The target is the bacterial small ribosomal subunit protein bS18.

Target sequence: MVVRAPKKKVCMYCEQKREPDYKNYEELRNFLTERGRIKDRKQTGLCAKHQRRLAVQIKRARQLGLLPYVVY

Starting minibinder sequence: SRAREVAAEQREVLREYLRRLRESDDPAEKRQIVEDYAEASAPLFDEFQRALDNAESERDADRILREHQEGQADYAGEIDEFRRLVRRALQ

Predicted starting complex, target first:
């Protein structure tokens, strides 16, 4: 099942009391565009705190080769 | 270019941790090696990301990315092996 952004733009990590984690890199991939850019807050629906933490975890996943860098 | 230099410095870090992954037979140790690599390599990846973020235009960001990728081409096989071992360690 593909994870969709919440319709009401509630931060999923706040709601579920979870944190972004690079070990769940397949979940984090849903926050990347087709070209591999991190989606902005309007697209993710995340609060500012979790958006920053998401970026850290995606960066870790990229360092480890689990997620792509931007493709141009 | 600095982007190529960063890739060359990243190569040395990657080779050390690739060696450790190759030599380990313990799943918990492999996961620790992955965590240690992420910490050891972070300053270089932070520098690269900062260069992309501070680029004056998309064209400059594209150039920085391409130069970094060209620097990585010299050890692309090791990067591919490292990626495979990391994926197995996290499985």
């Amino acid at each position: 099942m593909v994870v969709r952004a919440p319709k009401k733009k509630v931060c999923m990590y706040c709601e579920q009391k979870r944190e972004p984690d690079y070990k769940n890199y397949e979940e984090l991939r849903n926050f990347l565009t087709e070209r591999g850019r991190i989606k902005d807050r309007k697209q993710t629906g995340l609060c500012a705190k979790h958006q920053r933490r998401l970026a850290v975890q995606i960066k870790r996943a990229r360092q480890l080769g689990l997620l792509p860098y931007v493709v141009y | 270019s600095r982007a190529r230099e960063v890739a060359a410095e990243q190569r040395e870090v990657l080779r050390e941790y690739l060696r450790r992954l190759r030599e380990s037979d313990d799943p918990a140790e492999k996961r620790q090696i992955v965590e240690d690599y992420a910490e050891a390599s972070a300053p270089l990846f932070d520098e690269f990301q900062r260069a992309l973020d501070n680029a004056e235009s998309e064209r400059d960001a594209d150039r920085i990315l391409r130069e970094h990728q060209e620097g990585q081409a010299d050890y692309a096989g090791e990067i591919d092996e490292f990626r495979r071992l990391v994926r197995r360690a996290l499985q």

However plausible they look, all the structures and binding effects below were computed, not measured.

Trial 1 changed E to D at position 39 and A to D at position 42, both in the binder's helix 2. Predicted binding stayed about the same, so the starting design remained the baseline. The old residues had only grazed the target's R60 and Q63, whereas D39 formed a salt bridge with target R60 and D42 with target K59. Binder E35 also paired with R60. The cost of stripping water from these charges may have cancelled their attraction.

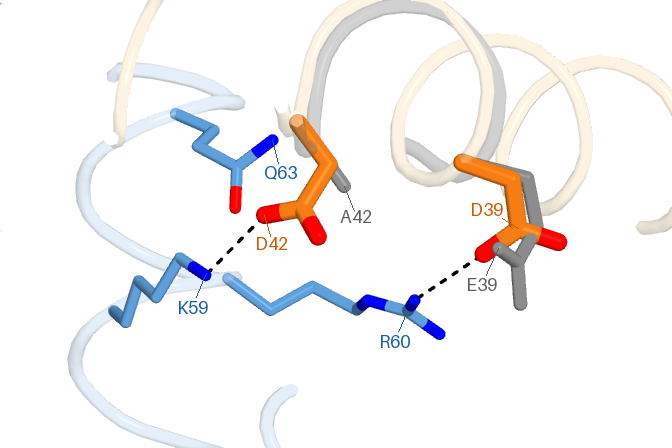
E to D at position 39 and A to D at position 42, with old side chains gray, new ones orange, and target K59, R60 and Q63 blue. The close-ups each come from a single predicted structure, whose polar contacts are dashed; the description keeps to bonds found in a majority of the models.

Trial 2 combined D to E at position 62 (helix 3) with R to F at position 83 (helix 4), and was predicted to impair binding. D62 had rested against target Y72, and R83 against target G65. The variant could not be placed reliably, leaving no new contacts to explain the loss.

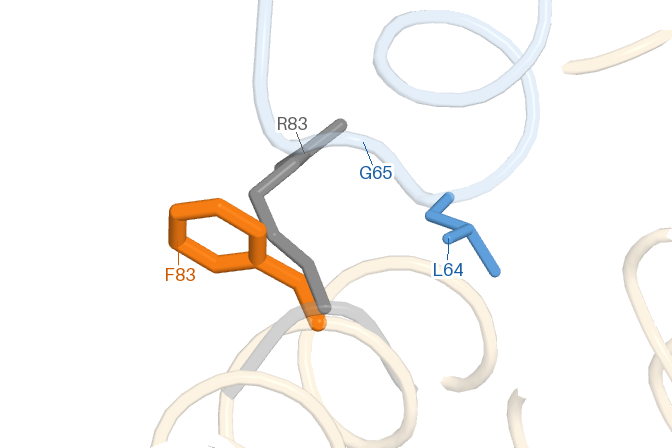
R to F at position 83, overlaid on the baseline pose near target L64 and G65.

In trial 3, S to R at position 41 and D to Q at position 62 were predicted to impair binding. The small S41 in helix 2 had hydrogen-bonded to target Q63, and arginine may have been too bulky there. Without a dependable pose, however, the change at 62 was also a suspect.

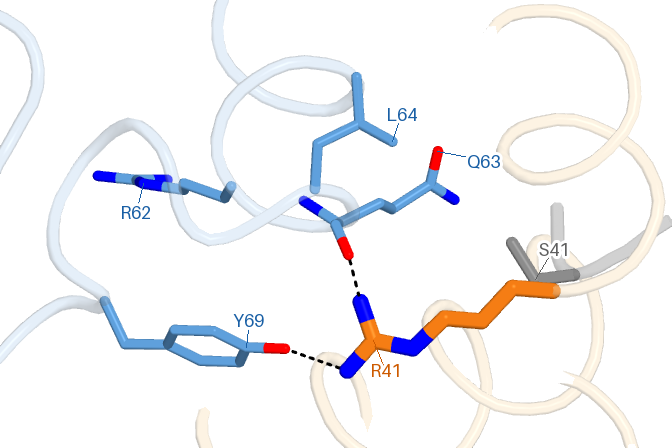
S to R at position 41, beside target R62, Q63, L64 and Y69.

Trial 4 made a single mutation in helix 2, Q to N at position 49, which was predicted to improve binding greatly. Glutamine had only brushed target R62 and Y69, while asparagine settled against target K59. Binder D53 gained a salt bridge to that lysine, and binder L65 met target Y69. Shortening the amide side chain by one carbon apparently let the surrounding surfaces fit better. This became the baseline.

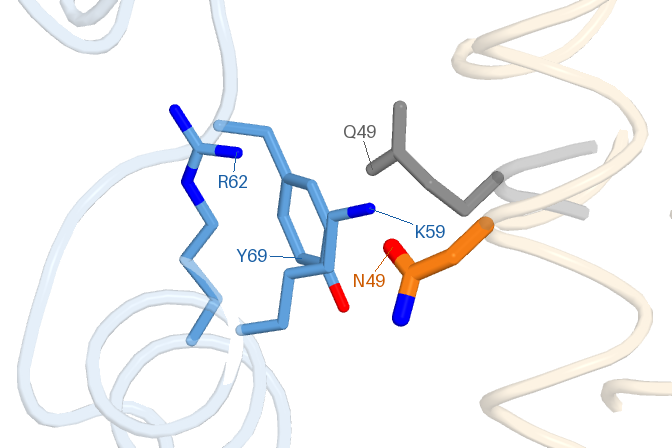
Q to N at position 49, with target K59, R62 and Y69.

Trial 5 tried F to S at position 45 with R to L at position 83. The pair was predicted to impair binding severely. F45 had lain against target Q63 and R83 against target G65, and no trustworthy pose emerged without them. Losing the broad aromatic ring was one plausible cause.

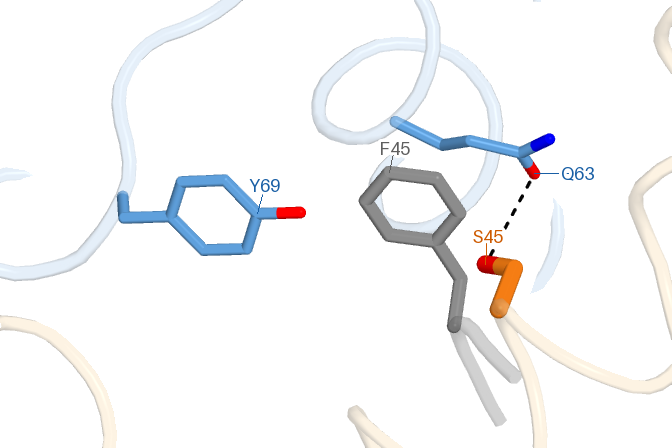
F to S at position 45, near target Q63 and Y69.

For trial 6, E to R at position 35 and S to L at position 41 were predicted to impair binding sharply. E35 had formed a salt bridge with target K23, whereas arginine, carrying the same charge as that lysine, found no stable partner. L41 traded serine's hydrogen bond for packing against target Q63 and L64. The binder also sat differently, suggesting that the original polar contacts helped position it.

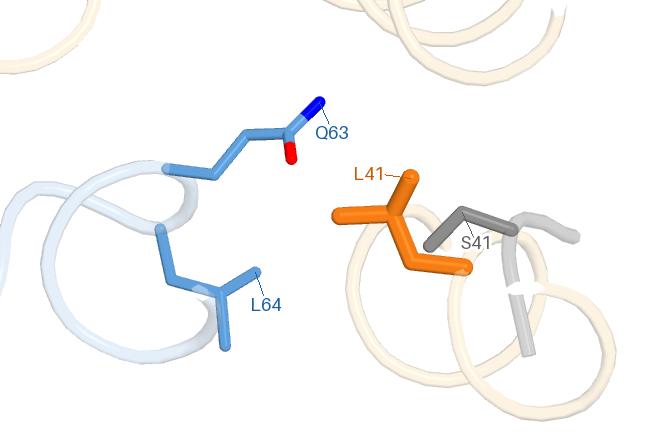
S to L at position 41 near target Q63 and L64, with the old binder overlaid on the new pose.

Trial 7 introduced V to G at position 34 and D to H at position 53, both in helix 2, and was predicted to impair binding greatly. V34 had covered target L64, and D53 had paired with target K59. The new pose was uncertain, but glycine offers no side chain and tends to destabilize helices, while histidine cannot supply a negative charge.

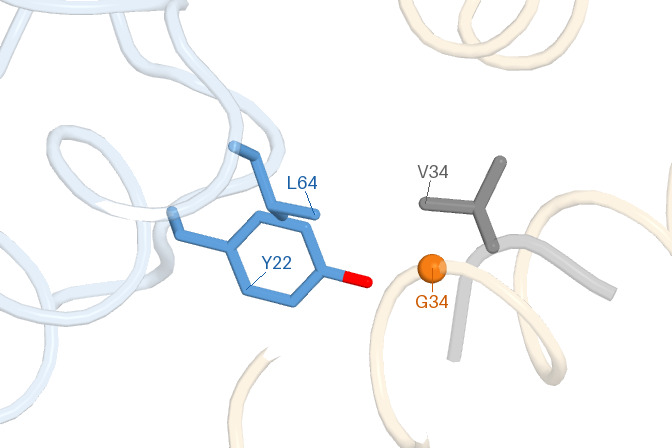
V to G at position 34, beside target Y22 and L64.

Trial 8 changed A to L at position 38 and N to D at position 49. Together they were predicted to improve binding. Alanine had packed only against target R60, but leucine reached from helix 2 to target Y22, R60, Q63 and L64, keeping the backbone hydrogen bond to Q63. Binder Y37 gained a hydrogen bond to the backbone of Q63, and binder V86 and L90 reached target L64 and Y22, respectively. D49 was left skimming target K59 and Y69, and the salt bridges from binder D53 and E58 to target K59 and R35 disappeared. Fuller hydrophobic packing probably outweighed those losses. Both mutations entered the baseline.

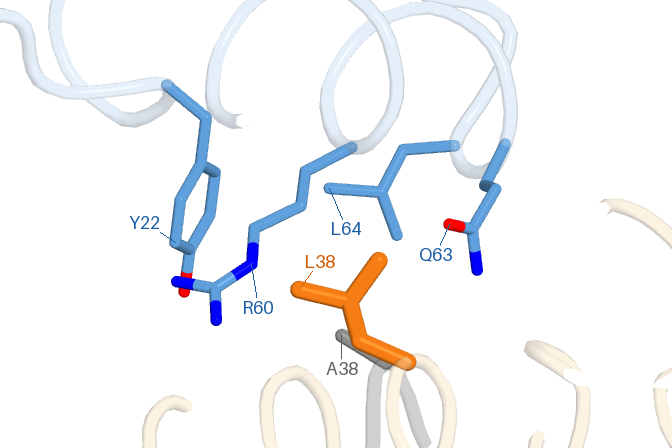
A to L at position 38, among target Y22, R60, Q63 and L64.

In trial 9, F to L at position 48 and R to K at position 83 left predicted binding essentially unchanged. Leucine in helix 2 kept phenylalanine's contact with target Y69, and lysine kept arginine's with target G65, as might be expected of conservative replacements. Neither was carried forward from this trial.

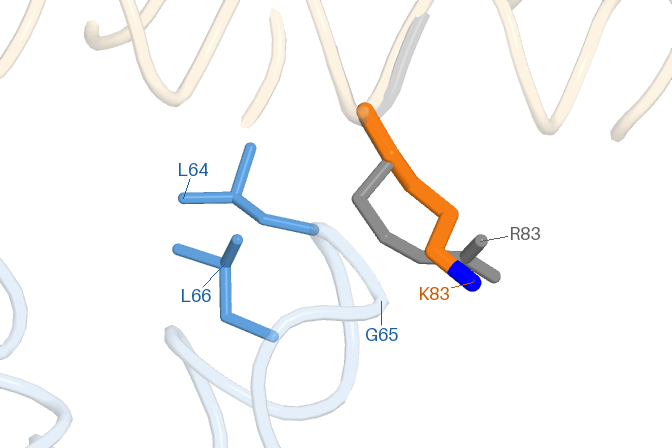
R to K at position 83, alongside target L64, G65 and L66.

Trial 10 paired F to M at position 45 with L to Q at position 90, and was predicted to impair binding badly. F45 had contacted target Q63, while L90 in helix 4 had leaned on target Y22 and K23. A flexible chain and a polar amide may have replaced those surfaces poorly, though no reliable pose was available to show it.

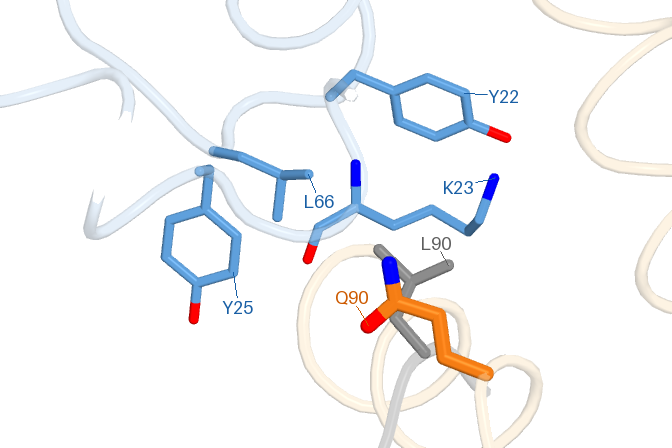
L to Q at position 90, with target Y22, K23, Y25 and L66.

The mutations in trial 11, Y to Q at position 37 and F to H at position 45, were predicted to impair binding strongly. Y37 had hydrogen-bonded to the backbone of target Q63 and packed against target L64, but glutamine hardly reached either. H45 still touched Q63 and added a hydrogen bond to target Y69. Binder E58 and R87 lost contact with target Y72 and L66, respectively. The new polar contact seemed a poor exchange for so much packing.

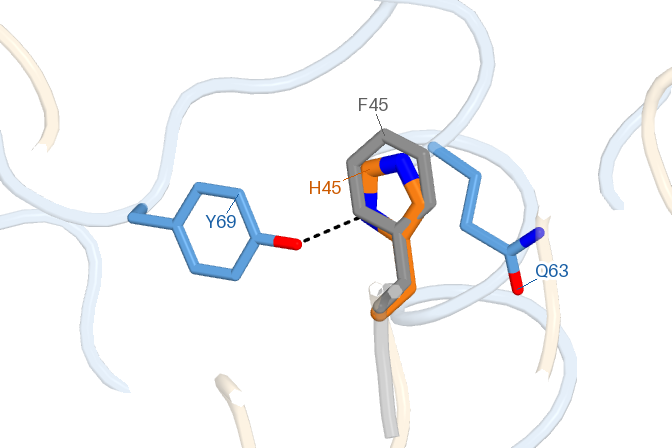
F to H at position 45, near target Q63 and Y69.

Trial 12 made Y to W at position 37 and V to D at position 86, a combination predicted to impair binding greatly. Tryptophan lay against target Q63 and L64 but lacked tyrosine's hydrogen bond. V86 in helix 4 had touched target L64 and L66, while aspartate made no lasting contact, probably because a charge suits those leucines poorly. New contacts elsewhere with target K59 and Y69 came alongside losses at target L64, G65 and Y72.

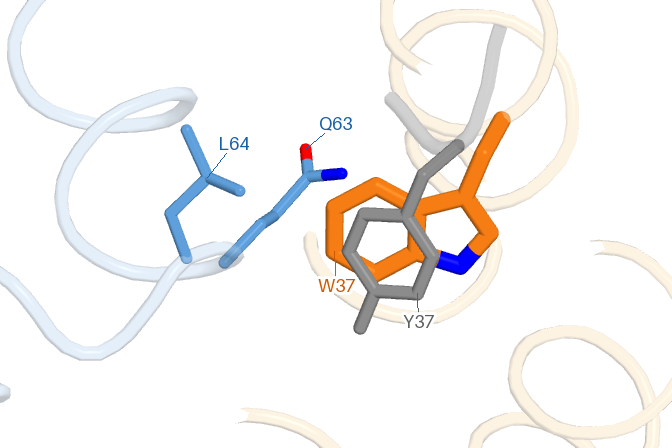
Y to W at position 37, beside target Q63 and L64.

With E to L at position 39 and L to Q at position 90, trial 13 was predicted to impair binding. Position 39 had no consistent target contact before or after. Q90 kept target K23 but lost target Y22, and binder V86 and E58 slipped off target L66 and Y72. Poorer packing along helix 4 was a reasonable explanation, despite gains at target Q63 and Y69.

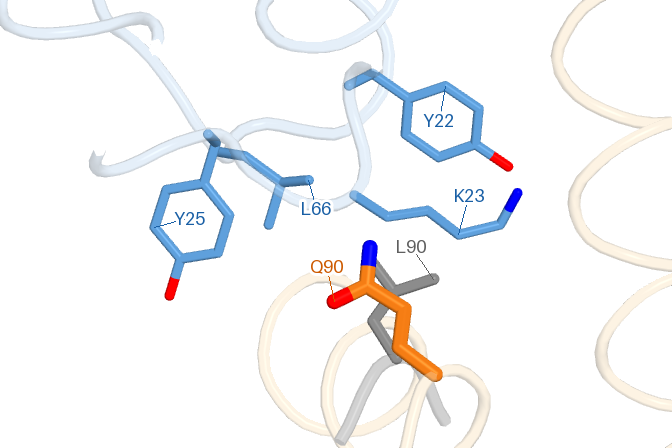
L to Q at position 90, shown with target Y22, K23, Y25 and L66.

Trial 14 changed E to L at position 58 (helix 3) and F to W at position 82 (helix 4), with no appreciable effect on predicted binding. L58 stayed against target Y72 but gave up a salt bridge to target R37. W82 kept the packing against target L64 and added a hydrogen bond to its backbone, while binder Y37 lost its bond to target Q63. Gains and losses apparently balanced, and the baseline stood.

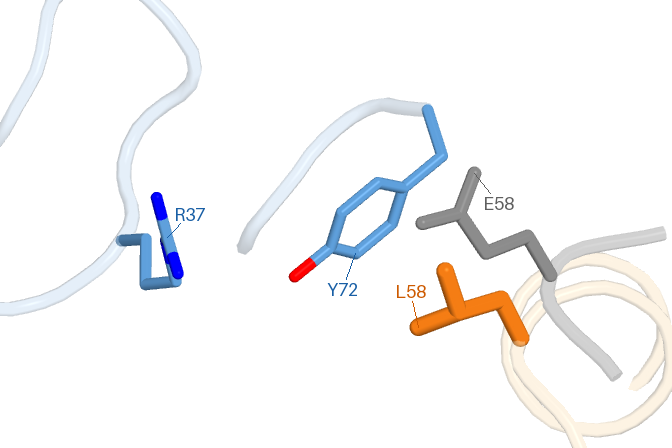
E to L at position 58, with target R37 and Y72.

In trial 15, V to K at position 34 alone was predicted to impair binding severely. Valine had nestled against target Y22 and L64. The variant had no convincing pose, but a long, charged side chain likely fitted this hydrophobic patch poorly.

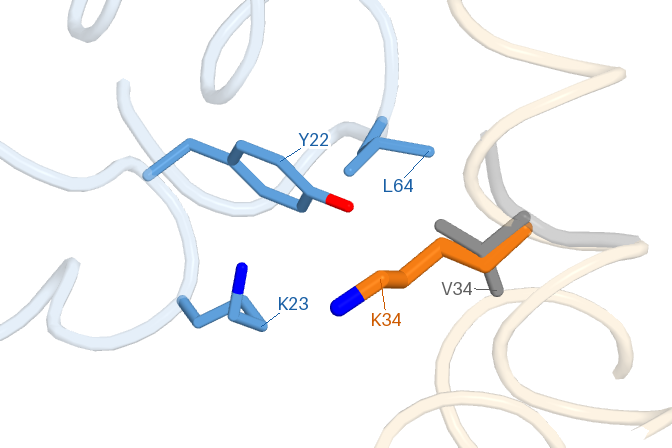
V to K at position 34, overlaid on the baseline pose near target Y22, K23 and L64.

Trial 16 combined F to L at position 48 with D to N at position 49, and was predicted to improve binding. L48 preserved the contact with target Y69, and N49 sat against target K59, which aspartate had only skimmed. Binder L65 gained target V70, while binder E58 left target Y72. Trials 4 and 9 hinted that asparagine mattered more, although the two mutations were not tested separately here. Both joined the baseline.

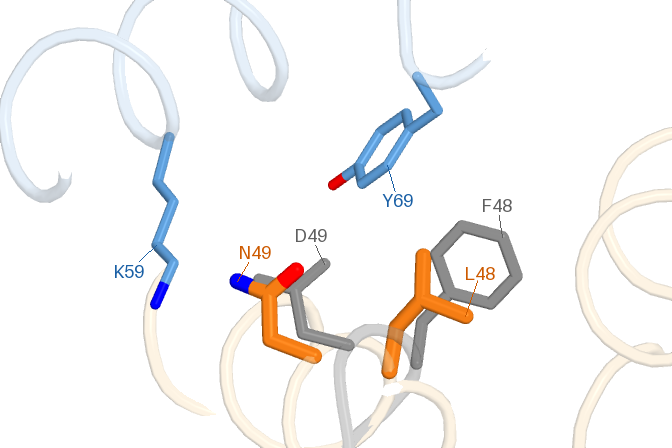
D to N at position 49 and F to L at position 48, beside target K59 and Y69.

Trial 17 tested L to Q at position 38 with V to Y at position 86. These were predicted to impair binding greatly. L38 had contacted target Y22, R60, Q63 and L64, and V86 target L64 and L66. Added polarity and bulk around L64 may have disrupted the fit, but the pose was too uncertain to tell.

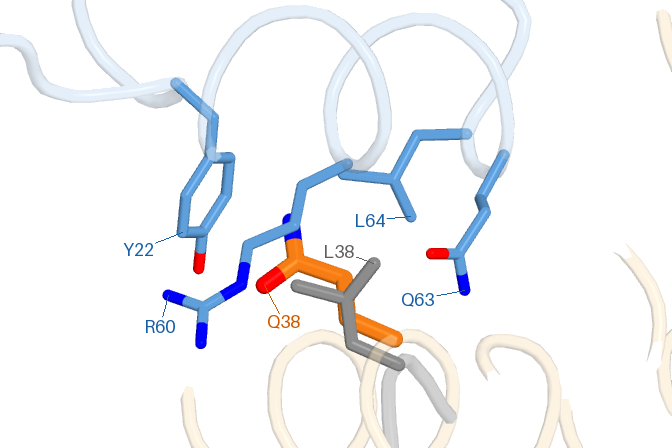
L to Q at position 38, overlaid on the baseline pose among target Y22, R60, Q63 and L64.

The best design came from trial 16 and carried A to L at position 38, F to L at position 48 and Q to N at position 49. It was predicted to bind far better than the start, with a confidently modelled interface.

Final sequence: SRAREVAAEQREVLREYLRRLRESDDPAEKRQIVEDYLEASAPLFDELNRALDNAESERDADRILREHQEGQADYAGEIDEFRRLVRRALQ

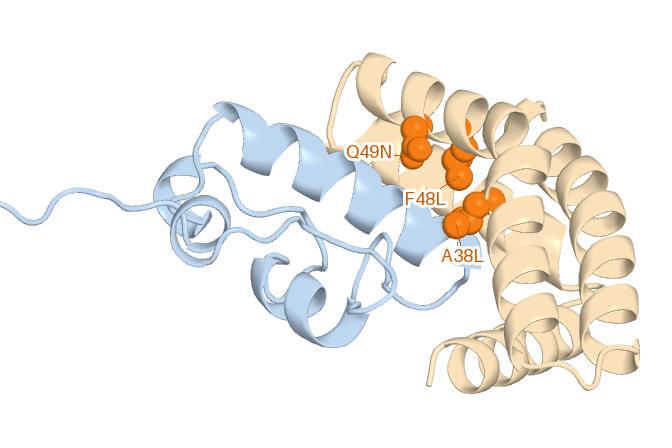
The final complex, with the target pale blue, the binder pale orange and side chains that differ from the start as orange spheres.

Overall, the predictions favored hydrophobic cover over the target's Y22, L64 and L66. On the binder, that meant leucine at 38 and 90, compact valines at 34 and 86, and aromatics at 37 and 82. They also favored binder S41 and F45 against target Q63, a short neutral amide at 49 against target K59, and an acidic residue at 35 facing target K23. Binder position 48 accepted leucine or phenylalanine against target Y69, and position 83 appeared to tolerate lysine as well as arginine.

Most mutations came in pairs, so the firmest lessons were to prefer asparagine over glutamine at 49 and to keep lysine out of 34. More broadly, the predictions argued against putting polar or charged side chains on the hydrophobic patch, enlarging position 41, replacing F45, or counting on extra salt bridges alone to improve binding.